# Side-chain changes in a minibinder for an HTH araC/xylS-type domain

The target was an HTH araC/xylS-type domain-containing protein from a termite gut metagenome.

Target sequence: MTLVETLFDERFYDTLPEKDSLKASIQHIDNYLVNKLSYIFQPDRRIICAIDLIRQTKGILPLTAVAEQACLCQRHFERIFKFAVGISPKAFSKITKFNYTRYYLKTHPNESLYSAAVDCGYYDHTHLIKDFKTLAGDVPANFRY

Starting binder: MSLDEQLRRGATRVAREAREYGATFNHPFLQEAVAFARRRYGPEIAERARRILRDVLLEVEFE

Here is the predicted structure of the unmutated complex.
Amino acid sequence: MTLVETLFDERFYDTLPEKDSLKASIQHIDNYLVNKLSYIFQPDRRIICAIDLIRQTKGILPLTAVAEQACLCQRHFERIFKFAVGISPKAFSKITKFNYTRYYLKTHPNESLYSAAVDCGYYDHTHLIKDFKTLAGDVPANFRY
Amino acid sequence: MSLDEQLRRGATRVAREAREYGATFNHPFLQEAVAFARRRYGPEIAERARRILRDVLLEVEFE
Repeated sequence: MTLVETLFDERFYDTLPEKDSLKASIQHIDNYLVNKLSYIFQPDRRIICAIDLIRQTKGILPLTAVAEQACLCQRHFERIFKFAVGISPKAFSKITKFNYTRYYLKTHPNESLYSAAVDCGYYDHTHLIKDFKTLAGDVPANFRY
Repeated sequence: MSLDEQLRRGATRVAREAREYGATFNHPFLQEAVAFARRRYGPEIAERARRILRDVLLEVEFE
């Protein structure tokens, strides 16, 4: 959470256009955010590789294996990943699996939720439903059509 | 360009850049950006920005 305090520092407020030019203010804010994100997210090369590995393996690869392939111990991996990404590796992996499962359900419309959960690396369909409710606010059936 | 279109384009650009680095909708930078918009421009603009960021980052409109 201390990372958020550096996003809107005194320099940001000093360069903000006057409020009555709303379009100029929006453009300034958008450019500032993109600039700050790309500057702040110049992370350790090993973290970039970890992100790519989690995405390539659809969030299914155990995080111990991800850390090992990035040549990082678990404690260090979790700390620098959270600093660079803003959430833990576990949370990021869960989101990645959720996104893959959404895609899978759209491309396999006749498969049962039970079968889809197993194919996408969930213990069962209850865990799949829980993740969908938590992340999207919807049940998985709404993503098939 | 209209204000709504400029907001939509800007929020989408920010969300796509953040997604490339693995950020999620609850990332502190994005949460503070929405909170800033609420303080500066009011709740209606902030809610539009929040919705766009959510949709892009959670990929709920996945194509």

All complexes were modelled, and all binding outcomes were predicted from them rather than measured.

## 1. Q6E/E20K/R40Y/Y41F

Q6E/E20K/R40Y/Y41F was predicted to be beneficial and became the parent sequence. In binder helix 2, R40 had hydrogen-bonded to the backbone of target P17 but lay near the like-charged target K19. Y40 packed against target L16 and I29 instead. Binder F41 gave up the tyrosine's hydrogen bond to target S25 and added contact with target I26. In helix 1, E6 hydrogen-bonded to target Q27, while K20 only grazed target I48. Relieved repulsion and added nonpolar packing may have helped, though no change was tested alone.

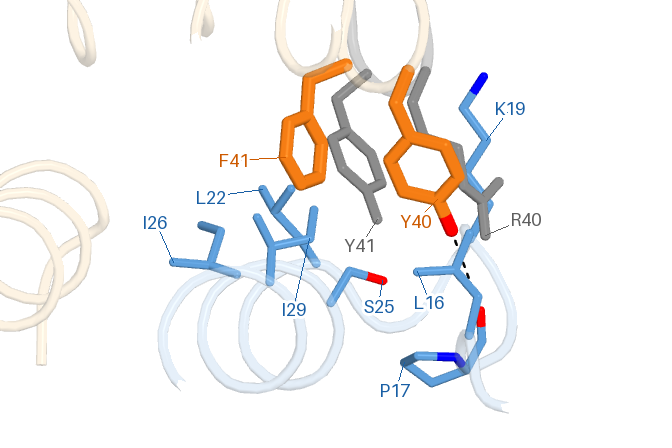
Binder changes Y41F and R40Y near target L16, K19, S25 and I29, with old side chains gray, new ones orange and target residues blue. Only one of the repeated predictions is pictured each time, with dashes for its possible hydrogen bonds; the description keeps to bonds found in a majority of the models.

## 2. R19W/E32M/I45F/E61L

The prediction for R19W/E32M/I45F/E61L was strongly deleterious, and the parent sequence was kept. No reliable binding pose emerged. In the parent sequence, binder E32 and I45 had touched target V4 and L22, respectively, while R19 and E61 both engaged target R55. Leucine could not preserve the E61 salt bridge, but the cause of the loss remained unresolved.

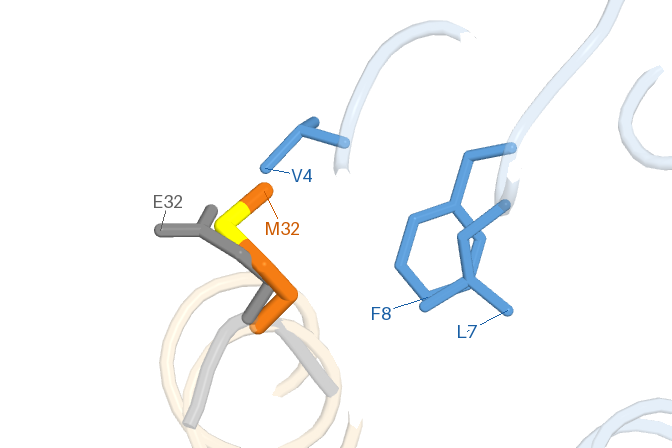
Binder E32M, laid onto the parent sequence's pose, beside target V4, L7 and F8.

## 3. G10Y/A18F/F29M/F62L

G10Y/A18F/F29M/F62L was predicted to be deleterious and was set aside. Binder Y10 spread across target I26, Q27 and D30, and F18 rested on target L37. However, M29 lost the phenylalanine's contacts with target L3 and F41 while gaining L33, and L62 exchanged target Y100 and Y103 for R102. The aromatic rings added to helix 1 perhaps failed to compensate for those removed elsewhere.

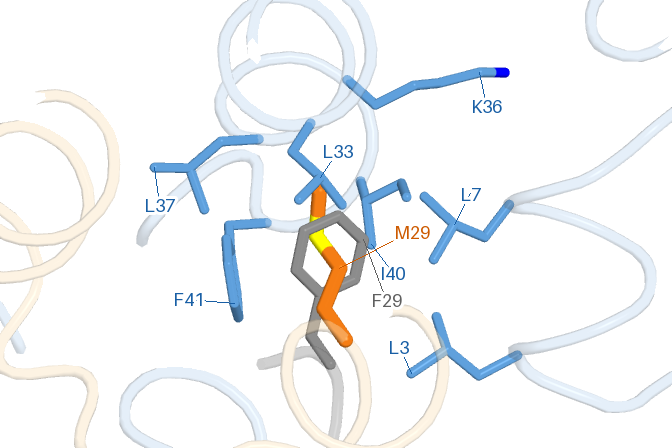
Binder F29M among target L3, L7, L33, L37 and F41.

## 4. G10A/A23L/N26E/E61M

With G10A/A23L/N26E/E61M, the predicted effect was strongly beneficial, and this mutant became the parent sequence. Binder A10 packed against target D30, which glycine had only brushed. In the binder's loop, L23 and E26 kept the contacts with target F41 and I87, respectively. In helix 3, M61 traded the salt bridge to target R55 for a backbone hydrogen bond and reached target F92. Elsewhere, binder R13 formed a salt bridge with target D30. Fuller nonpolar packing and alanine's preference for helices were plausible contributors, but their shares could not be separated.

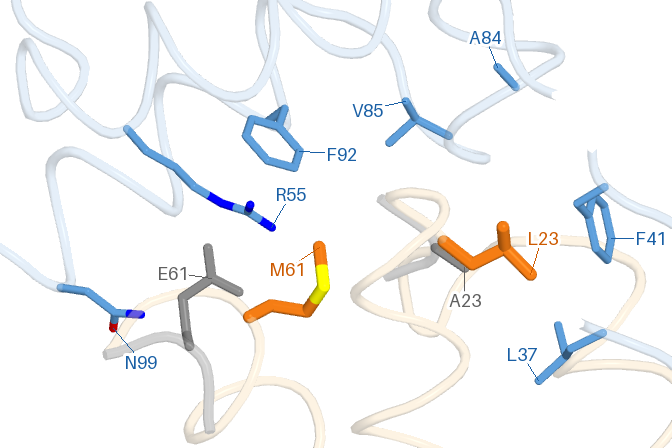
Binder E61M and A23L with target F41, R55, F92 and N99.

## 5. A10I/E32I/F36I/F41S

A10I/E32I/F36I/F41S was predicted to be strongly deleterious and was discarded. Its placement on the target was uncertain. Binder F36 had packed against target F8, F12, Y13 and I29, and binder F41 against target L22, S25, I26 and I29. Shrinking both rings probably left these largely hydrophobic patches underfilled, although the isoleucines at binder positions 10 and 32 could also have interfered.

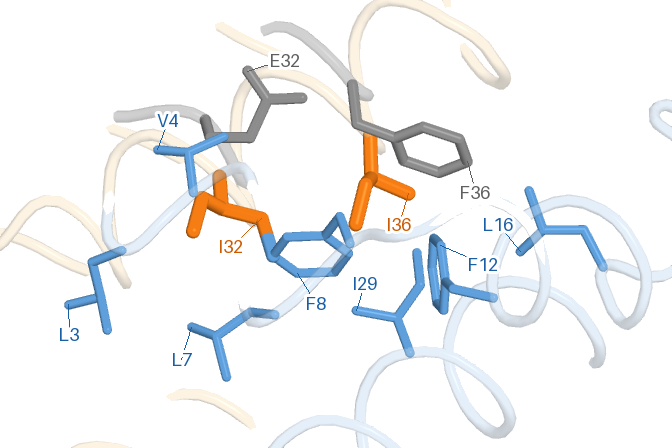
Binder F36I and E32I near target V4, L7, F8, F12 and I29.

## 6. E17K/L23F/A33S/Y40R

A strongly deleterious effect was predicted for E17K/L23F/A33S/Y40R, so the parent sequence stood. Binder K17 and S33 kept their predecessors' contacts, though serine put a hydroxyl against the nonpolar target L33. Binder F23 added target L37, while binder Y21 lost target F41. Restoring R40 recovered the hydrogen bond to the backbone of target P17, but put positive charge back beside target K19, a possible liability.

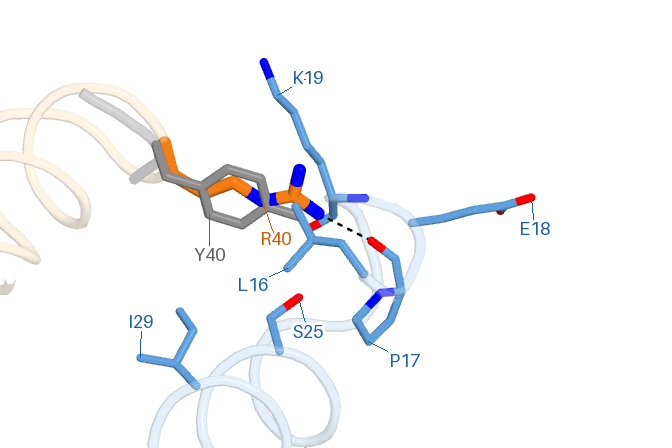
Binder Y40R with target L16, P17, K19 and S25.

## 7. E6K/Y21E/L23V/F29L

E6K/Y21E/L23V/F29L was predicted to be highly deleterious and was not retained. No dependable complex was obtained. Binder Y21, L23 and F29 had all converged on target F41, with Y21 and F29 also covering target L37. Making all three smaller, and one charged, may have dismantled this cluster. E6K also placed a positive charge where the binder had met target K23.

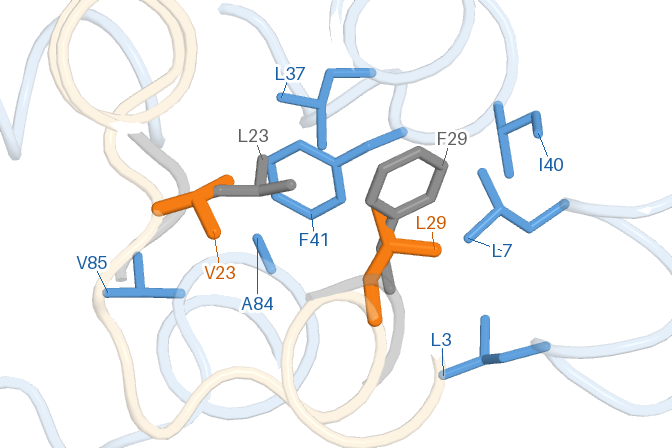
Binder F29L and L23V around target L7, L37, I40 and F41.

## 8. L57A

The single change L57A was predicted to be beneficial and entered the parent sequence. Neither leucine nor alanine at this position in binder helix 3 touched the target consistently, so the contacts did not explain the gain. An indirect effect on the binder's own packing was possible.

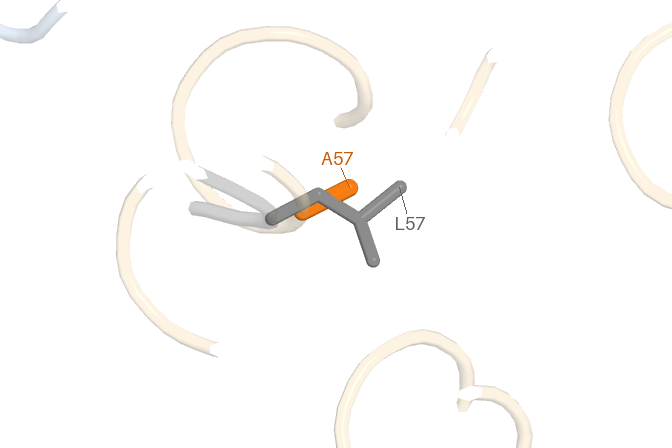
Binder L57A, with no target residue near enough to be drawn.

## 9. A10N/K20W/F36L/R54N

For A10N/K20W/F36L/R54N, the prediction was strongly deleterious, and the parent sequence was unchanged. The binding mode could not be established. Binder K20 and R54 had made little or no target contact, whereas A10 had sat against target D30 and F36 against the aromatic target F8, F12 and Y13. As in mutant 5, replacing the small A10 or the F36 ring was a plausible cause.

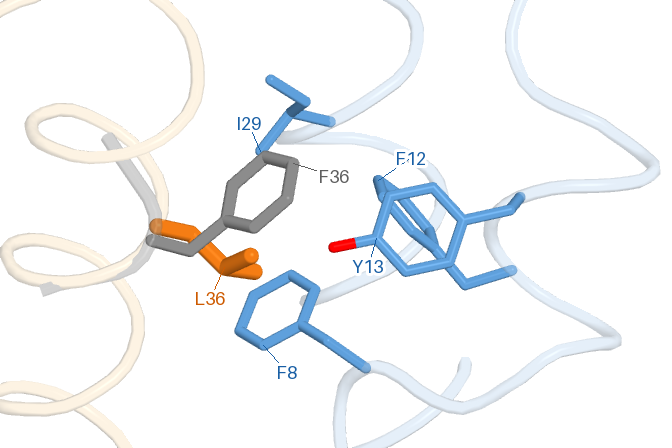
Binder F36L, superimposed on the parent sequence's pose, with target F8, F12, Y13 and I29.

## 10. R19K/E26K/R54D/F62L

R19K/E26K/R54D/F62L was predicted to be markedly deleterious and was dropped. Binder K19 lacked the arginine's salt bridge to target D52, and L62 moved from target F92, I95 and T96 to F98 and N99. Binder K26 still touched target I87, and D54 had no persistent partner. The lost ion pair and displaced helix 3 packing offered the likeliest explanations.

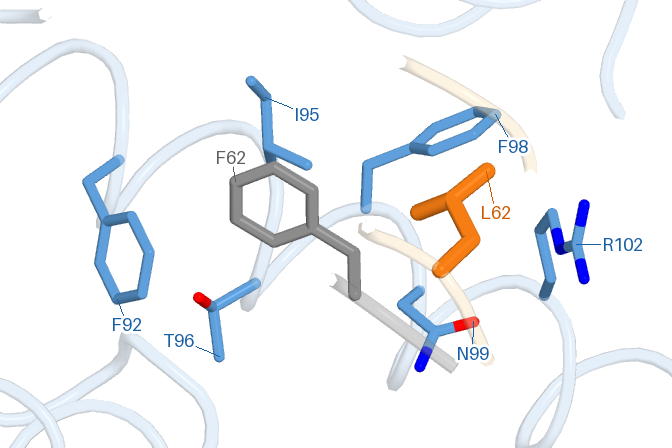
Binder F62L beside target F92, I95, T96, F98 and N99.

## 11. R19K/E26Q/Y40R/M61Q

R19K/E26Q/Y40R/M61Q was expected to be strongly deleterious, leaving the parent sequence in place. Binder K19 again lacked the salt bridge to target D52, while Q26 stayed on target I87. Binder R40 hydrogen-bonded to target P17 and S25, and Q61 to target R55, but both Q61 and F62 lost target F92. The polar contacts apparently did not make up for the missing salt bridge and packing.

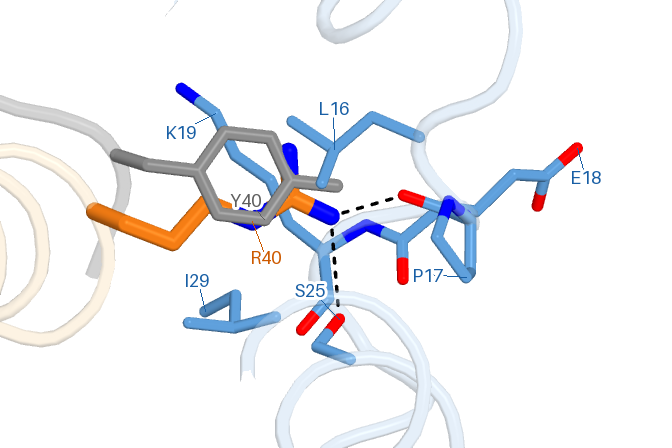
Binder Y40R near target L16, P17, K19 and S25.

## 12. A46G

A46G was predicted to be neutral and was not carried forward. Neither residue at this site in binder helix 3 made lasting target contact. Binder L3 lost its contact with target L22, with little apparent consequence.

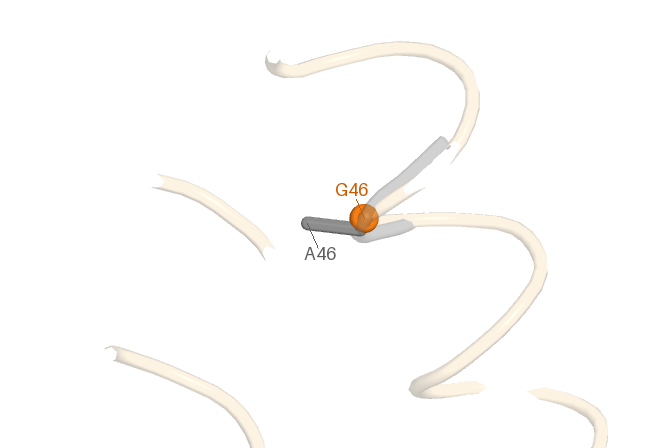
Binder A46G, too distant from the target for any of its residues to appear.

## 13. M1Q/E6Q/L23I/M61F

The predicted effect of M1Q/E6Q/L23I/M61F was deleterious, and the parent sequence was retained. Binder Q1 skimmed target K23, Q6 lost target I26, and I23 remained on target F41. Binder F61 kept the methionine's partners and added target I51. Meanwhile, binder R9 lost its salt bridge to target D30, and V14 its packing there. Looser contact along helix 1 may have outweighed the added contact in helix 3.

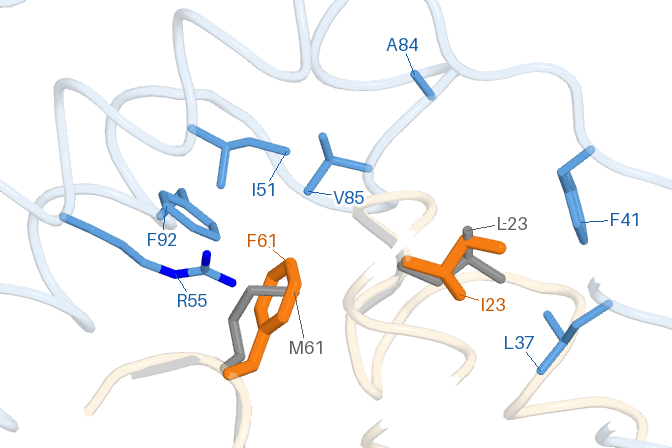
Binder M61F and L23I with target F41, I51, R55 and F92.

## 14. L7Y/E26Y/E32F/F62Y

L7Y/E26Y/E32F/F62Y was predicted to be strongly deleterious and was not adopted. Modelling gave no trustworthy pose. Binder L7 had contacted target I26, E26 target I87, E32 target V4, L7 and F8, and F62 target F92, I95 and T96. These mostly nonpolar surfaces may have lacked room for bulkier side chains.

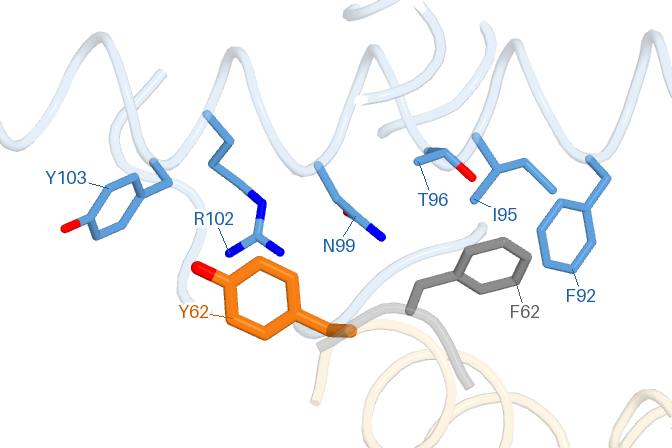
Binder F62Y, placed on the parent sequence's pose, near target F92, I95 and T96.

## 15. R13P/V14I/R19N/M61L

A severely deleterious outcome was predicted for R13P/V14I/R19N/M61L, and the parent sequence remained. Binder P13 lost the arginine's salt bridge to target D30 and hydrogen bond to N31, and N19 lost the salt bridge to target D52. Binder I14 and L61 kept the earlier contacts. Proline, which lacks a backbone amide hydrogen, may also have distorted helix 1.

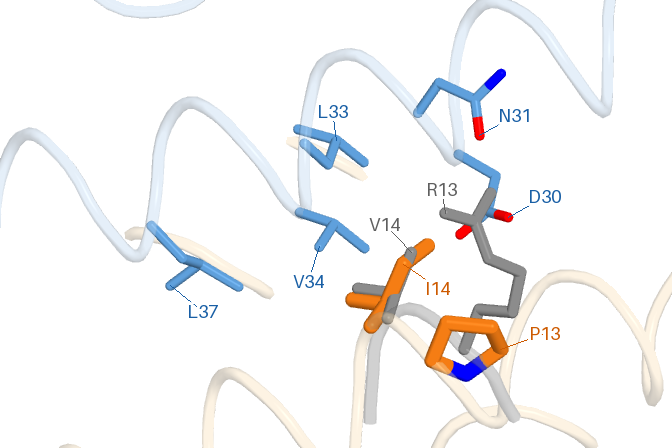
Binder V14I and R13P facing target D30, N31, L33 and V34.

## 16. R13H

On its own, R13H was predicted to be neutral, and the parent sequence kept arginine. Binder H13 replaced the salt bridge to target D30 with a hydrogen bond, lost target N31 and still packed against target V34. This suggested that the salt bridge was dispensable when another polar contact took its place.

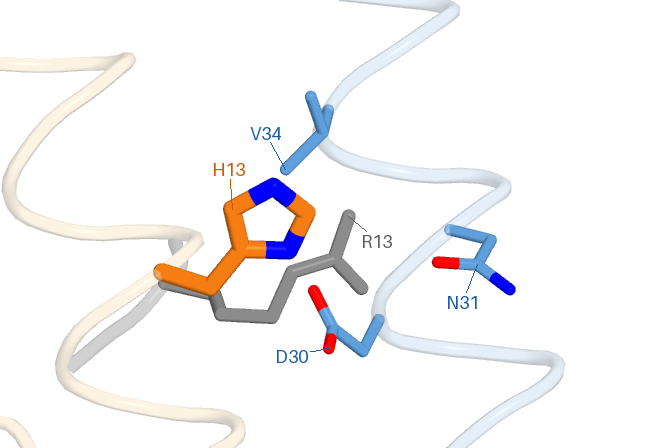
Binder R13H with target D30, N31 and V34.

## 17. L3V/E17Q/L23F/E26F

L3V/E17Q/L23F/E26F was predicted to be strongly deleterious and was set aside. Its pose was unresolved. Binder L3 had touched target L22, E17 target V34 and L37, L23 target F41, and E26 target I87. Two new rings may have crowded the binder's loop, although the earlier contacts did not single out a cause.

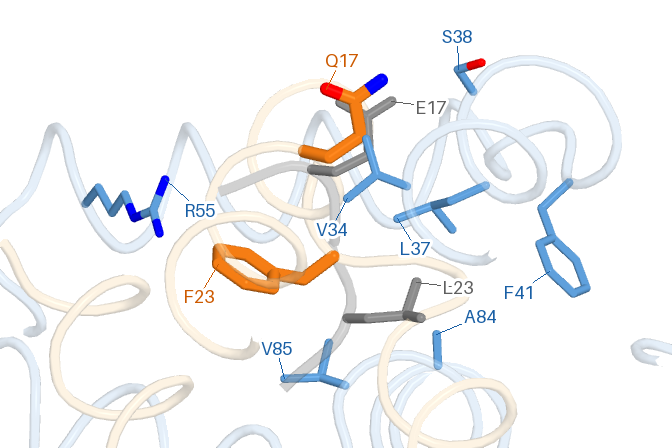
Binder L23F and E17Q near target V34, L37 and F41.

## What the predictions favor

The best design was mutant 8, which combined the changes of mutants 1, 4 and 8. It was predicted to bind far better than the starting binder, with a confidently modelled interface.

Final binder: MSLDEELRRAATRVAREARKYGLTFEHPFLQEAVAFARRYFGPEIAERARRILRDVALEVMFE

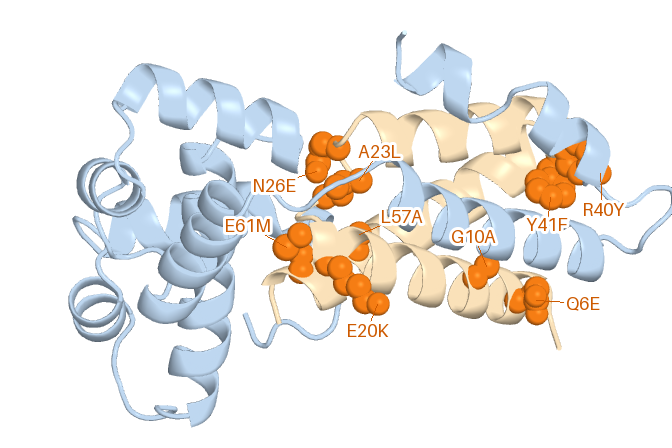
The final complex, with the target pale blue, the binder pale orange and side chains differing from the start as orange spheres.

The predictions favored an aromatic face on binder helix 2: F29 against target L7, L37 and F41; F36 against target F8, F12 and Y13; Y40 against target L16; and F41 against target L22, I26 and I29. Binder Y21 and L23 completed the cover over target F41, while M61 and F62 supplied nonpolar packing on target F92.

On helix 1, they favored a small alanine at position 10 and arginine or histidine at 13, both facing target D30, with R19 paired to target D52. Alanine was preferred to leucine at binder position 57, away from the interface.

Mutants fared worse in the models when they shrank the binder's interface aromatics, restored R40 beside target K19, replaced R19, put proline in helix 1 or added rings at loop positions 23 and 26. Because these changes always came in groups, each remained a caution rather than an isolated effect.